A helical minibinder for RRP5

The surface that the binder covers is a mostly helical face of protein RRP5 homolog isoform X2 from Eriocheir sinensis, where aliphatic and aromatic side chains lie among charged ones. The binder has 65 residues and two helices. All structures and binding effects described here are predicted by computation, and none is measured in a laboratory.

Target sequence: MDFETMLQGSPNSSAVWIQFVSFHLESAEVDKAKAVARRALQVMDAQEEEERLNVWTVLLRLEVLYGGPESVAEAYREALATNDQLKVHLAMAMVYAESENPWRPRGCTSTCPRSSVRS

Starting binder: NKEKKKEELKEKIKKLEKAIDAIEKFLEKIAKEDEEAYREERKLAEEIAGDLKKLREELIEELKE

Structure prediction before any mutation:
């Protein structure tokens, strides 16, 4: 998947950026997925408020699913500082409402890297 | 228009109620399992739940107008 070419044509599309994030998550590359979401926020025009909020919502979800309470708090407060507070509260509400179990036991799942080398 | 704004408020309140419920279920679960192990998660979840409850109350008041 050549996301860099797709983003050259549609740099303000949250849908394309979110597909890029999902690509890394399917490869168990959570740090890269977060980096893509943060890069989207650096690249996307500030006037694209709704598209940017979609990306913030994904970043918040990543921190809830894969991060710890400190990283969730940082992302939450950062989002509040750079977006409309009502919209951020609603985005956070949506993240938790869509998670049947918003916490994950630490060390519960096998975490062997999925970076498989050649066959 | 007034009818569209009321429907938007009702939808926002519904989302807030779902989120508050999910957070409270999370808080009940960690209280039963290991309070010390989830101390930081509990503090954050309580803070967020408080913020959402306050917002919910504000939207309910706005809906009455």
């Amino acid at each position: 998947m050549d996301f860099e070419t797709m983003l050259q044509g549609s740099p303000n599309s949250s849908a394309v950026w979110i597909q890029f994030v999902s690509f890394h998550l399917e490869s168990a590359e959570v740090d890269k997925a977060k980096a893509v979401a943060r890069r989207a926020l650096q690249v996307m025009d500030a006037q694209e408020e709704e598209e940017r909020l979609n990306v913030w919502t994904v970043l918040l979800r990543l921190e809830v699913l894969y991060g710890g309470p400190e990283s969730v708090a940082e992302a939450y407060r950062e989002a509040l500082a750079t977006n409309d507070q009502l919209k951020v509260h609603l985005a956070m509400a949506m993240v938790y409402a869509e998670s049947e179990n918003p916490w994950r036991p630490r060390g519960c799942t096998s975490t062997c890297p999925r970076s498989s080398v050649r066959s | 228009n007034k009818e569209k704004k009321k429907e938007e408020l009702k939808e926002k309140i519904k989302k807030l109620e779902k989120a508050i419920d999910a957070i409270e279920k999370f808080l009940e679960k960690i209280a039963k399992e290991d309070e010390e192990a989830y101390r930081e998660e509990r503090k954050l979840a309580e803070e967020i739940a408080g913020d959402l409850k306050k917002l919910r109350e504000e939207l309910i008041e706005e809906l009455k107008e």

The starting design has no reliably placed pose on the target. Each candidate mutates the incumbent, the best design so far, and is compared with it. Mutations always belong to the binder, and target residues are identified as such.

The first candidate combines L16R and A19Q in helix 1 and is predicted to bind worse. Both mutations replace nonpolar side chains with longer, polar ones. Neither design has a dependable pose, so no contact explains the decline.

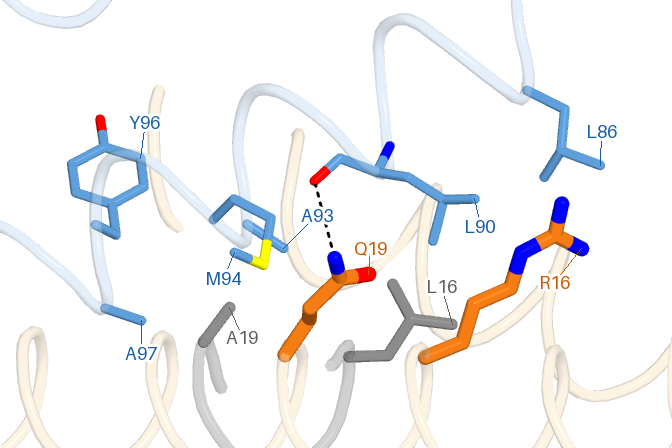
A19Q and L16R near target L86, L90, A93 and Y96, with old side chains gray, new ones orange and target residues blue. Throughout, dashed lines are the polar contacts of just the one model drawn; the discussion ignores those that don't recur across predictions.

E47R, in helix 2, has a negative predicted effect. It reverses a charge, which might remove an attraction or introduce repulsion, but the binder's placement remains uncertain.

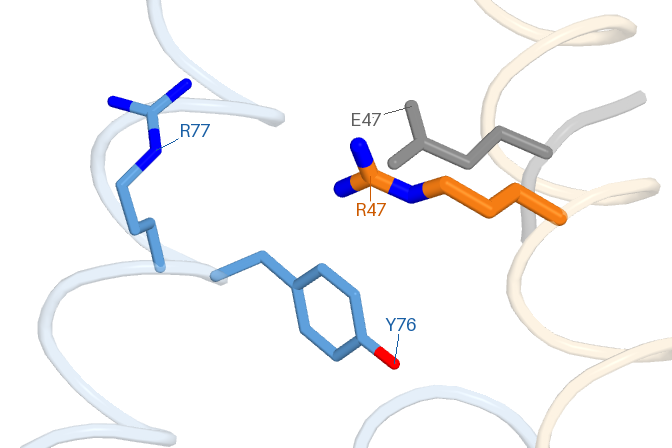
E47R with target Y76 and R77.

With E47Q, the binder is also predicted to bind worse. Glutamine keeps roughly the shape of glutamate without its charge. Although no pose emerges, the two results suggest that the negative charge itself is useful.

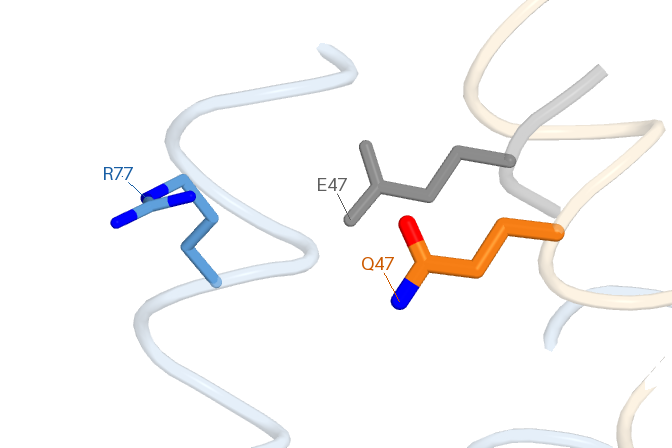
E47Q with target R77.

For F26D in helix 1 together with L52M in helix 2, the predicted effect is negative. Aspartate replaces an aromatic ring with a small charged group, while methionine is a milder change. No contacts can be assigned to either.

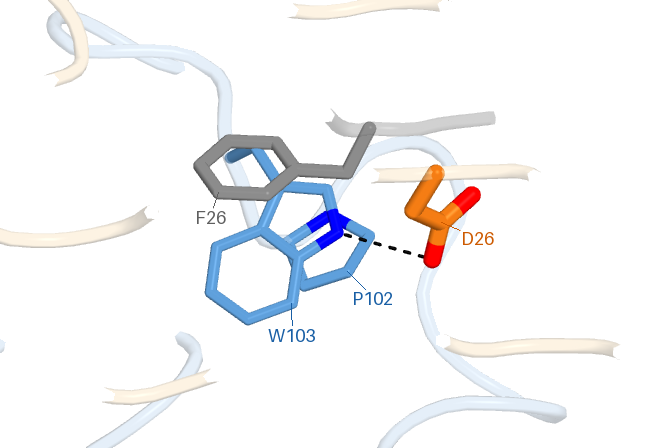
F26D with target P102 and W103.

Y38L and E47I, both in helix 2, give a candidate predicted to bind worse. The pose stays unresolved. Losing the acid at 47 again accompanies a decline, though removing the tyrosine may contribute.

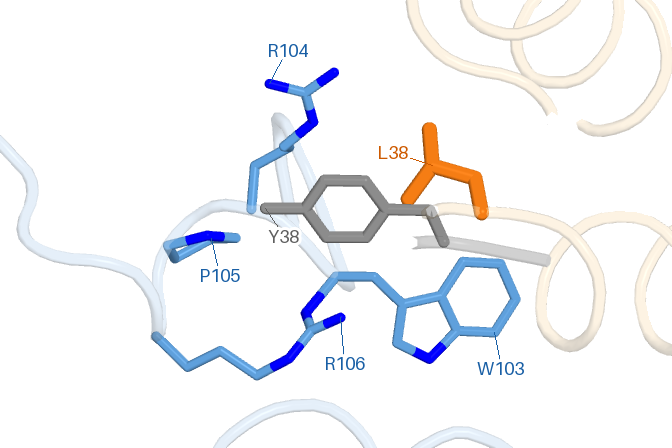
Y38L with target W103, R104, P105 and R106.

A19Q alone has a negative predicted effect. This mutation is therefore unfavorable even without L16R. Position 19 may suit a small or nonpolar residue, but there is no trustworthy pose to confirm it.

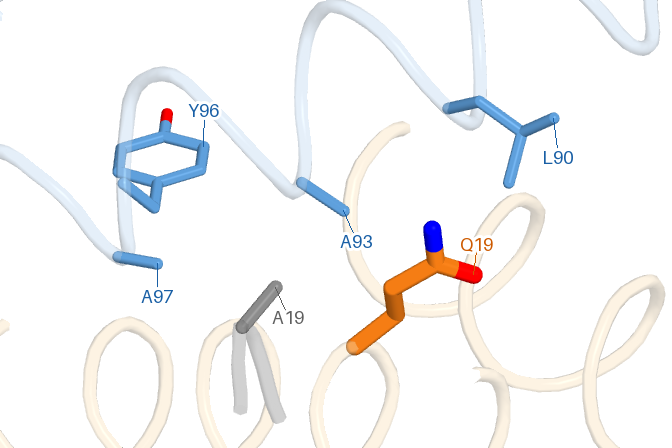
A19Q with target L90, A93, Y96 and A97.

The candidate carrying L44Q and D51N is predicted to bind worse. Helix 2 trades a hydrophobic side chain and an acid for neutral amides, and without a settled pose their effects cannot be traced.

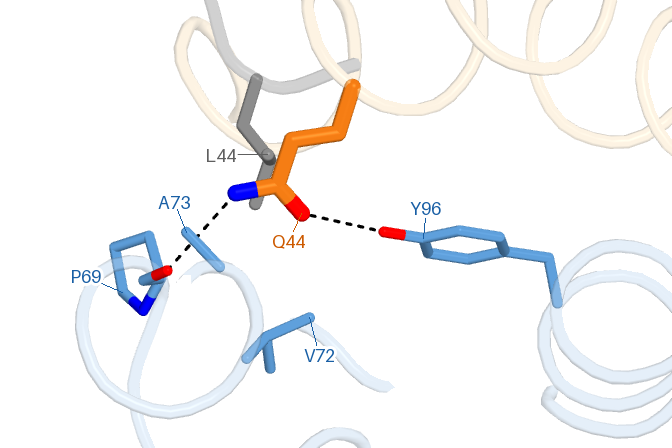
L44Q with target P69, V72, A73 and Y96.

Pairing K29F in helix 1 with I48M in helix 2 yields a negative predicted effect. A charge gives way to a ring, and a branched side chain to a flexible one. No interface is defined, so the cause is unclear.

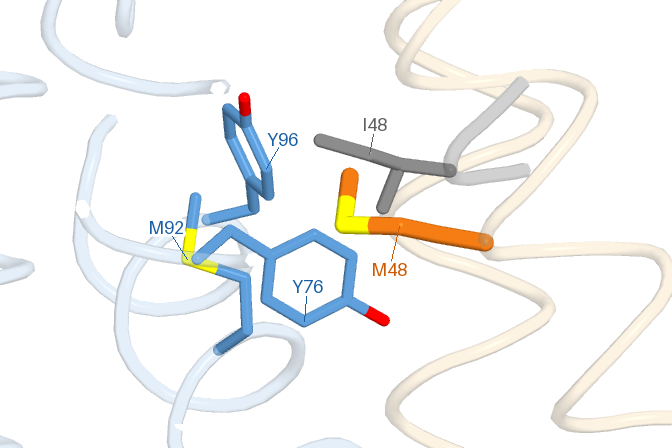
I48M with target Y76, M92 and Y96.

L16I is predicted to bind about as well as the incumbent. Moving the branch point preserves size and hydrophobicity, and the pose remains uncertain. The starting design stays in place.

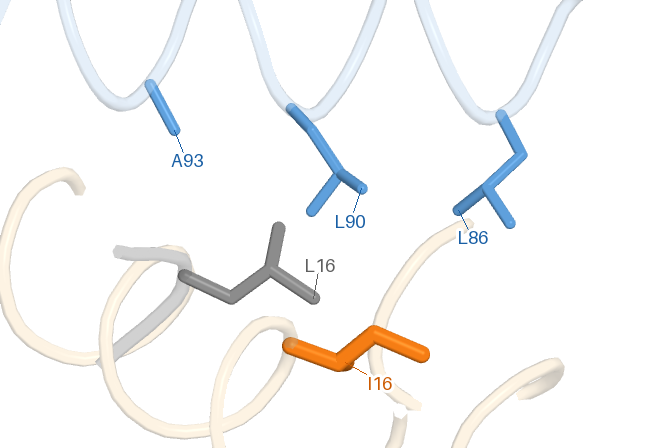
L16I with target L86, L90 and A93.

With I23M and K29R in helix 1, the candidate is predicted to bind better, and it becomes the incumbent. A credible pose now appears. M23 rests against the target's A93 and Y96, and R29 donates a hydrogen bond to the backbone of the target's S99. Flexible methionine may adapt well to that nonpolar patch, while arginine offers more hydrogen-bond donors than lysine. Neither mutation is tested alone, so the gain belongs to the pair.

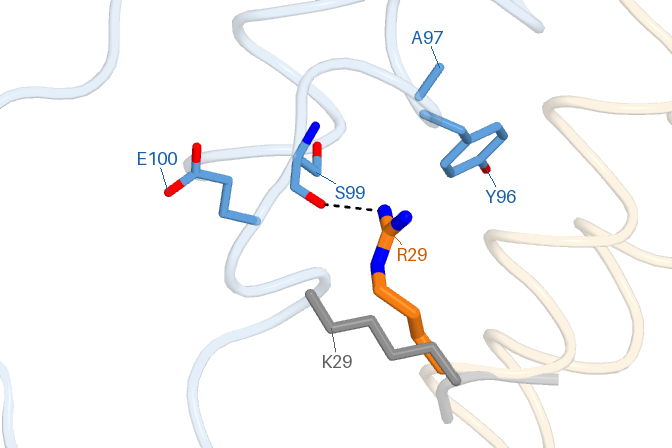
K29R with target Y96, A97, S99 and E100, the old binder laid onto the new pose.

F26Y in helix 1 and E41N in helix 2 together have a negative predicted effect. In the incumbent, F26 lies against the target's Y96, P102 and W103. Binder E41 touches the target's P69 and W103 and forms a salt bridge with its R106. The candidate loses the defined pose, perhaps because a hydroxyl intrudes among the rings or because asparagine cannot make the ion pair.

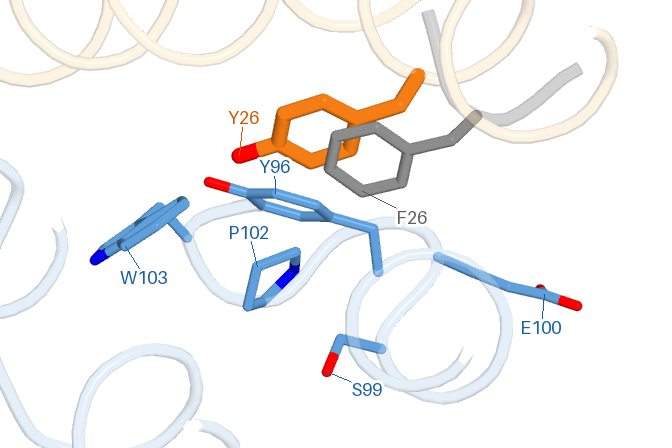
F26Y with target Y96, S99, E100, P102 and W103.

K12R in helix 1, combined with E41T, is predicted to bind far worse. Binder K12 lies against the target's L86 beforehand, and no reliable pose survives. Arginine preserves the charge at 12, whereas threonine, like asparagine, shortens and neutralizes position 41. That recurring loss is a plausible cause, though it is never isolated.

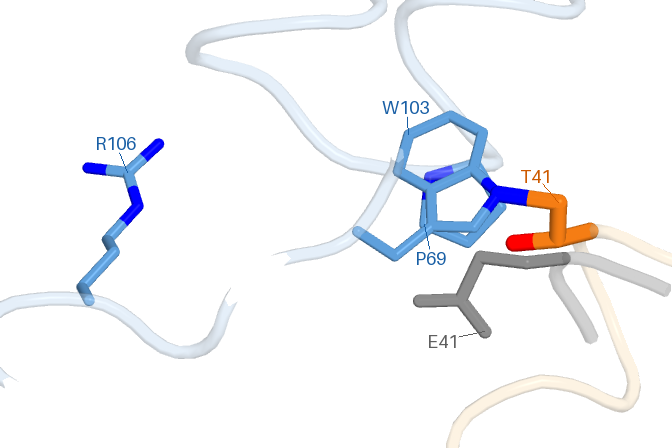
E41T with target P69, W103 and R106.

For E40Y and L55Y in helix 2, the predicted effect is negative. The incumbent's E40 touches the target's P69, and its L55 meets the target's L86. With both tyrosines the placement becomes uncertain, possibly because the rings are too bulky for these sites.

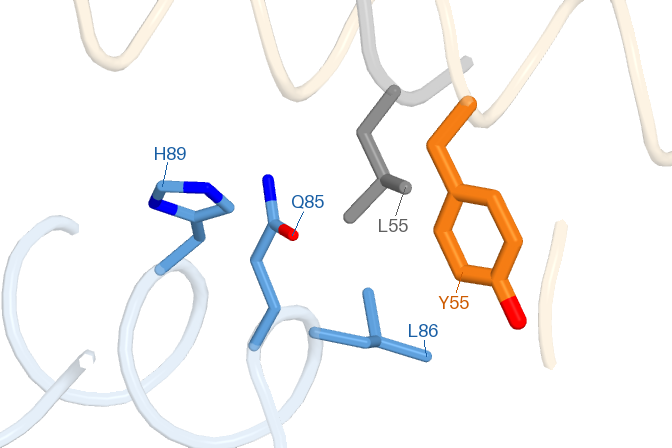
L55Y with target Q85, L86 and H89.

A candidate with L16F and I30W in helix 1 is predicted to bind far worse. Binder L16 originally contacts the target's L86, while I30 sits against the target's P102 and W103. Both replacements are hydrophobic but larger, so crowding could explain why the pose is lost.

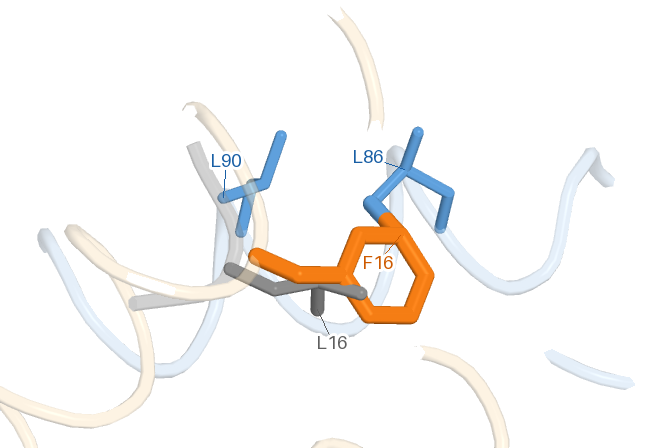
L16F with target L86 and L90.

Y38V and L52E, in helix 2, have a strongly negative predicted effect. The incumbent's Y38 leans on the target's W103 and hydrogen-bonds to its backbone, and L52 touches the target's H89. The candidate has no dependable pose. Valine lacks tyrosine's reach and hydroxyl, and glutamate brings a charge that may be costly to bury. Either could matter.

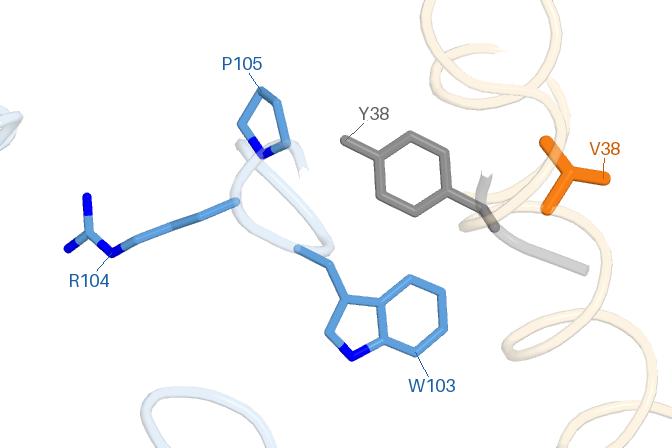
Y38V with target W103, R104 and P105, the variant laid onto the earlier design's pose.

K15Q in helix 1 with L52Q in helix 2 is predicted to bind far better, and both mutations join the incumbent. Each glutamine keeps its predecessor's partner, Q15 touching the target's L90 and Q52 the target's H89. The contacts change elsewhere. Binder A22 takes over from M23 against the target's A93, L44 reaches the target's P69, and E47 forms a salt bridge with the target's R77.

This pattern suggests that the helices settle into a better fit, though the credit cannot be divided between the mutations. The salt bridge also offers a possible reason for the earlier declines with arginine, glutamine and isoleucine at 47, none of which can form that ion pair.

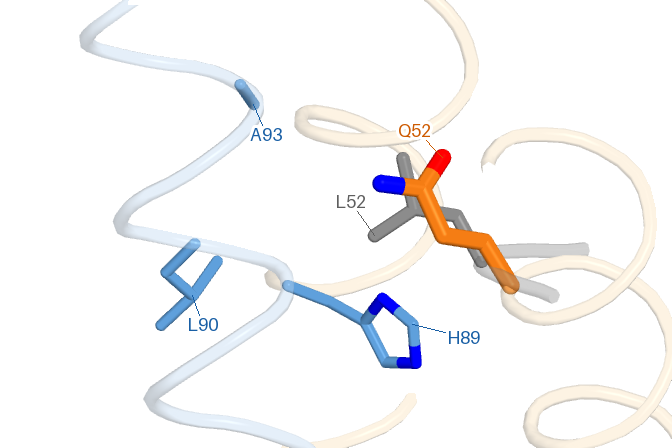
L52Q with target H89, L90 and A93.

The predicted effect of A22I, in helix 1, is strongly positive, and this candidate becomes the incumbent. Alanine touches only the target's A93, whereas isoleucine spans its A93 and A97. These small target residues lie one helical turn apart and probably leave a shallow hollow that the larger hydrophobic side chain fills. Here the gain traces to a single mutation.

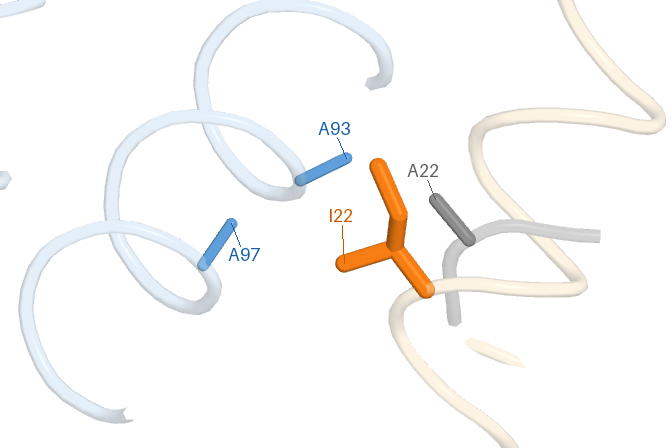
A22I with target A93 and A97.

L16I, now in a binder with a defined pose, has an essentially neutral predicted effect. Isoleucine keeps leucine's contact with the target's L86 and also reaches its H89. An added contact evidently need not improve a design, and L16 is retained.

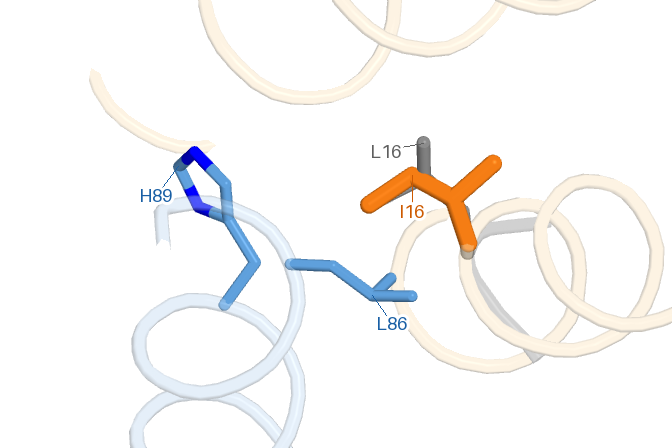
L16I with target L86 and H89.

With K12Q, predicted binding is about the same. Both side chains lie against the target's L86, presumably through their methylene groups, so the positive charge seems dispensable. The incumbent keeps K12.

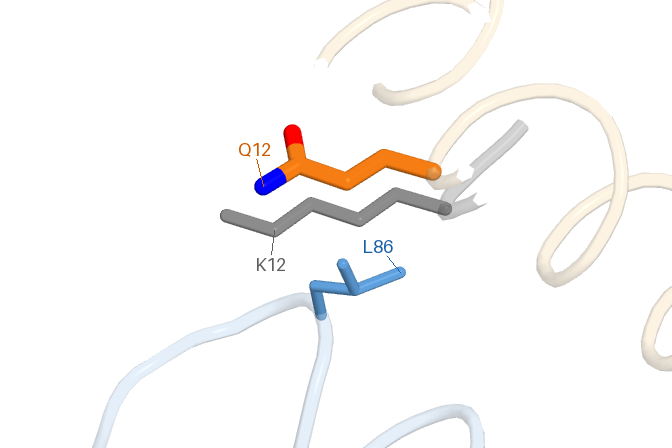
K12Q with target L86.

The best design overall carries K15Q, A22I, I23M, K29R and L52Q. It is predicted to bind far better than the starting design, and its modelled interface is well defined.

Final binder: NKEKKKEELKEKIKQLEKAIDIMEKFLERIAKEDEEAYREERKLAEEIAGDQKKLREELIEELKE

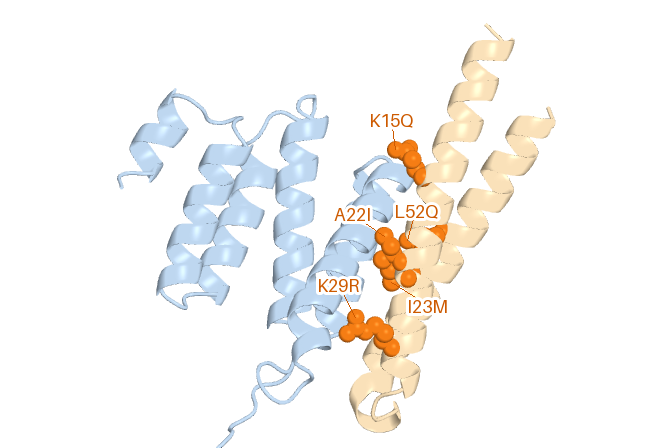
The whole final complex, with the target pale blue, the binder pale orange and side chains that differ from the start as orange spheres.

On this target, the predictions favor a hydrophobic center fitted closely to the surface. The clearest preference is for isoleucine over alanine at binder position 22, covering the target's A93 and A97. Binder M23, F26 and I48 gather around the target's Y96, while L44 covers its P69, V72 and A73. At one end, binder L16 and L55 meet the target's L86, and isoleucine serves equally well at 16. At the other, binder Y38 rests on the target's W103, and E40 and E41 touch its P69.

Around this center, the predictions favor particular polar groups: glutamate at binder position 47 for the target's R77, and aspartate at 51 to hydrogen-bond with its Y76. Neutral glutamines at 15 and 52, beside the target's L90 and H89, are supported as a pair. So are M23 and R29, the latter ending up against the target's E100.

The predictions argue against removing the acid at binder position 47 or placing glutamine at 19. With less certainty, because these mutations come in pairs, they also discourage aromatic bulk at 16, 30, 40 and 55, replacing F26 or Y38, shortening and neutralizing E41, and putting a negative charge at 52.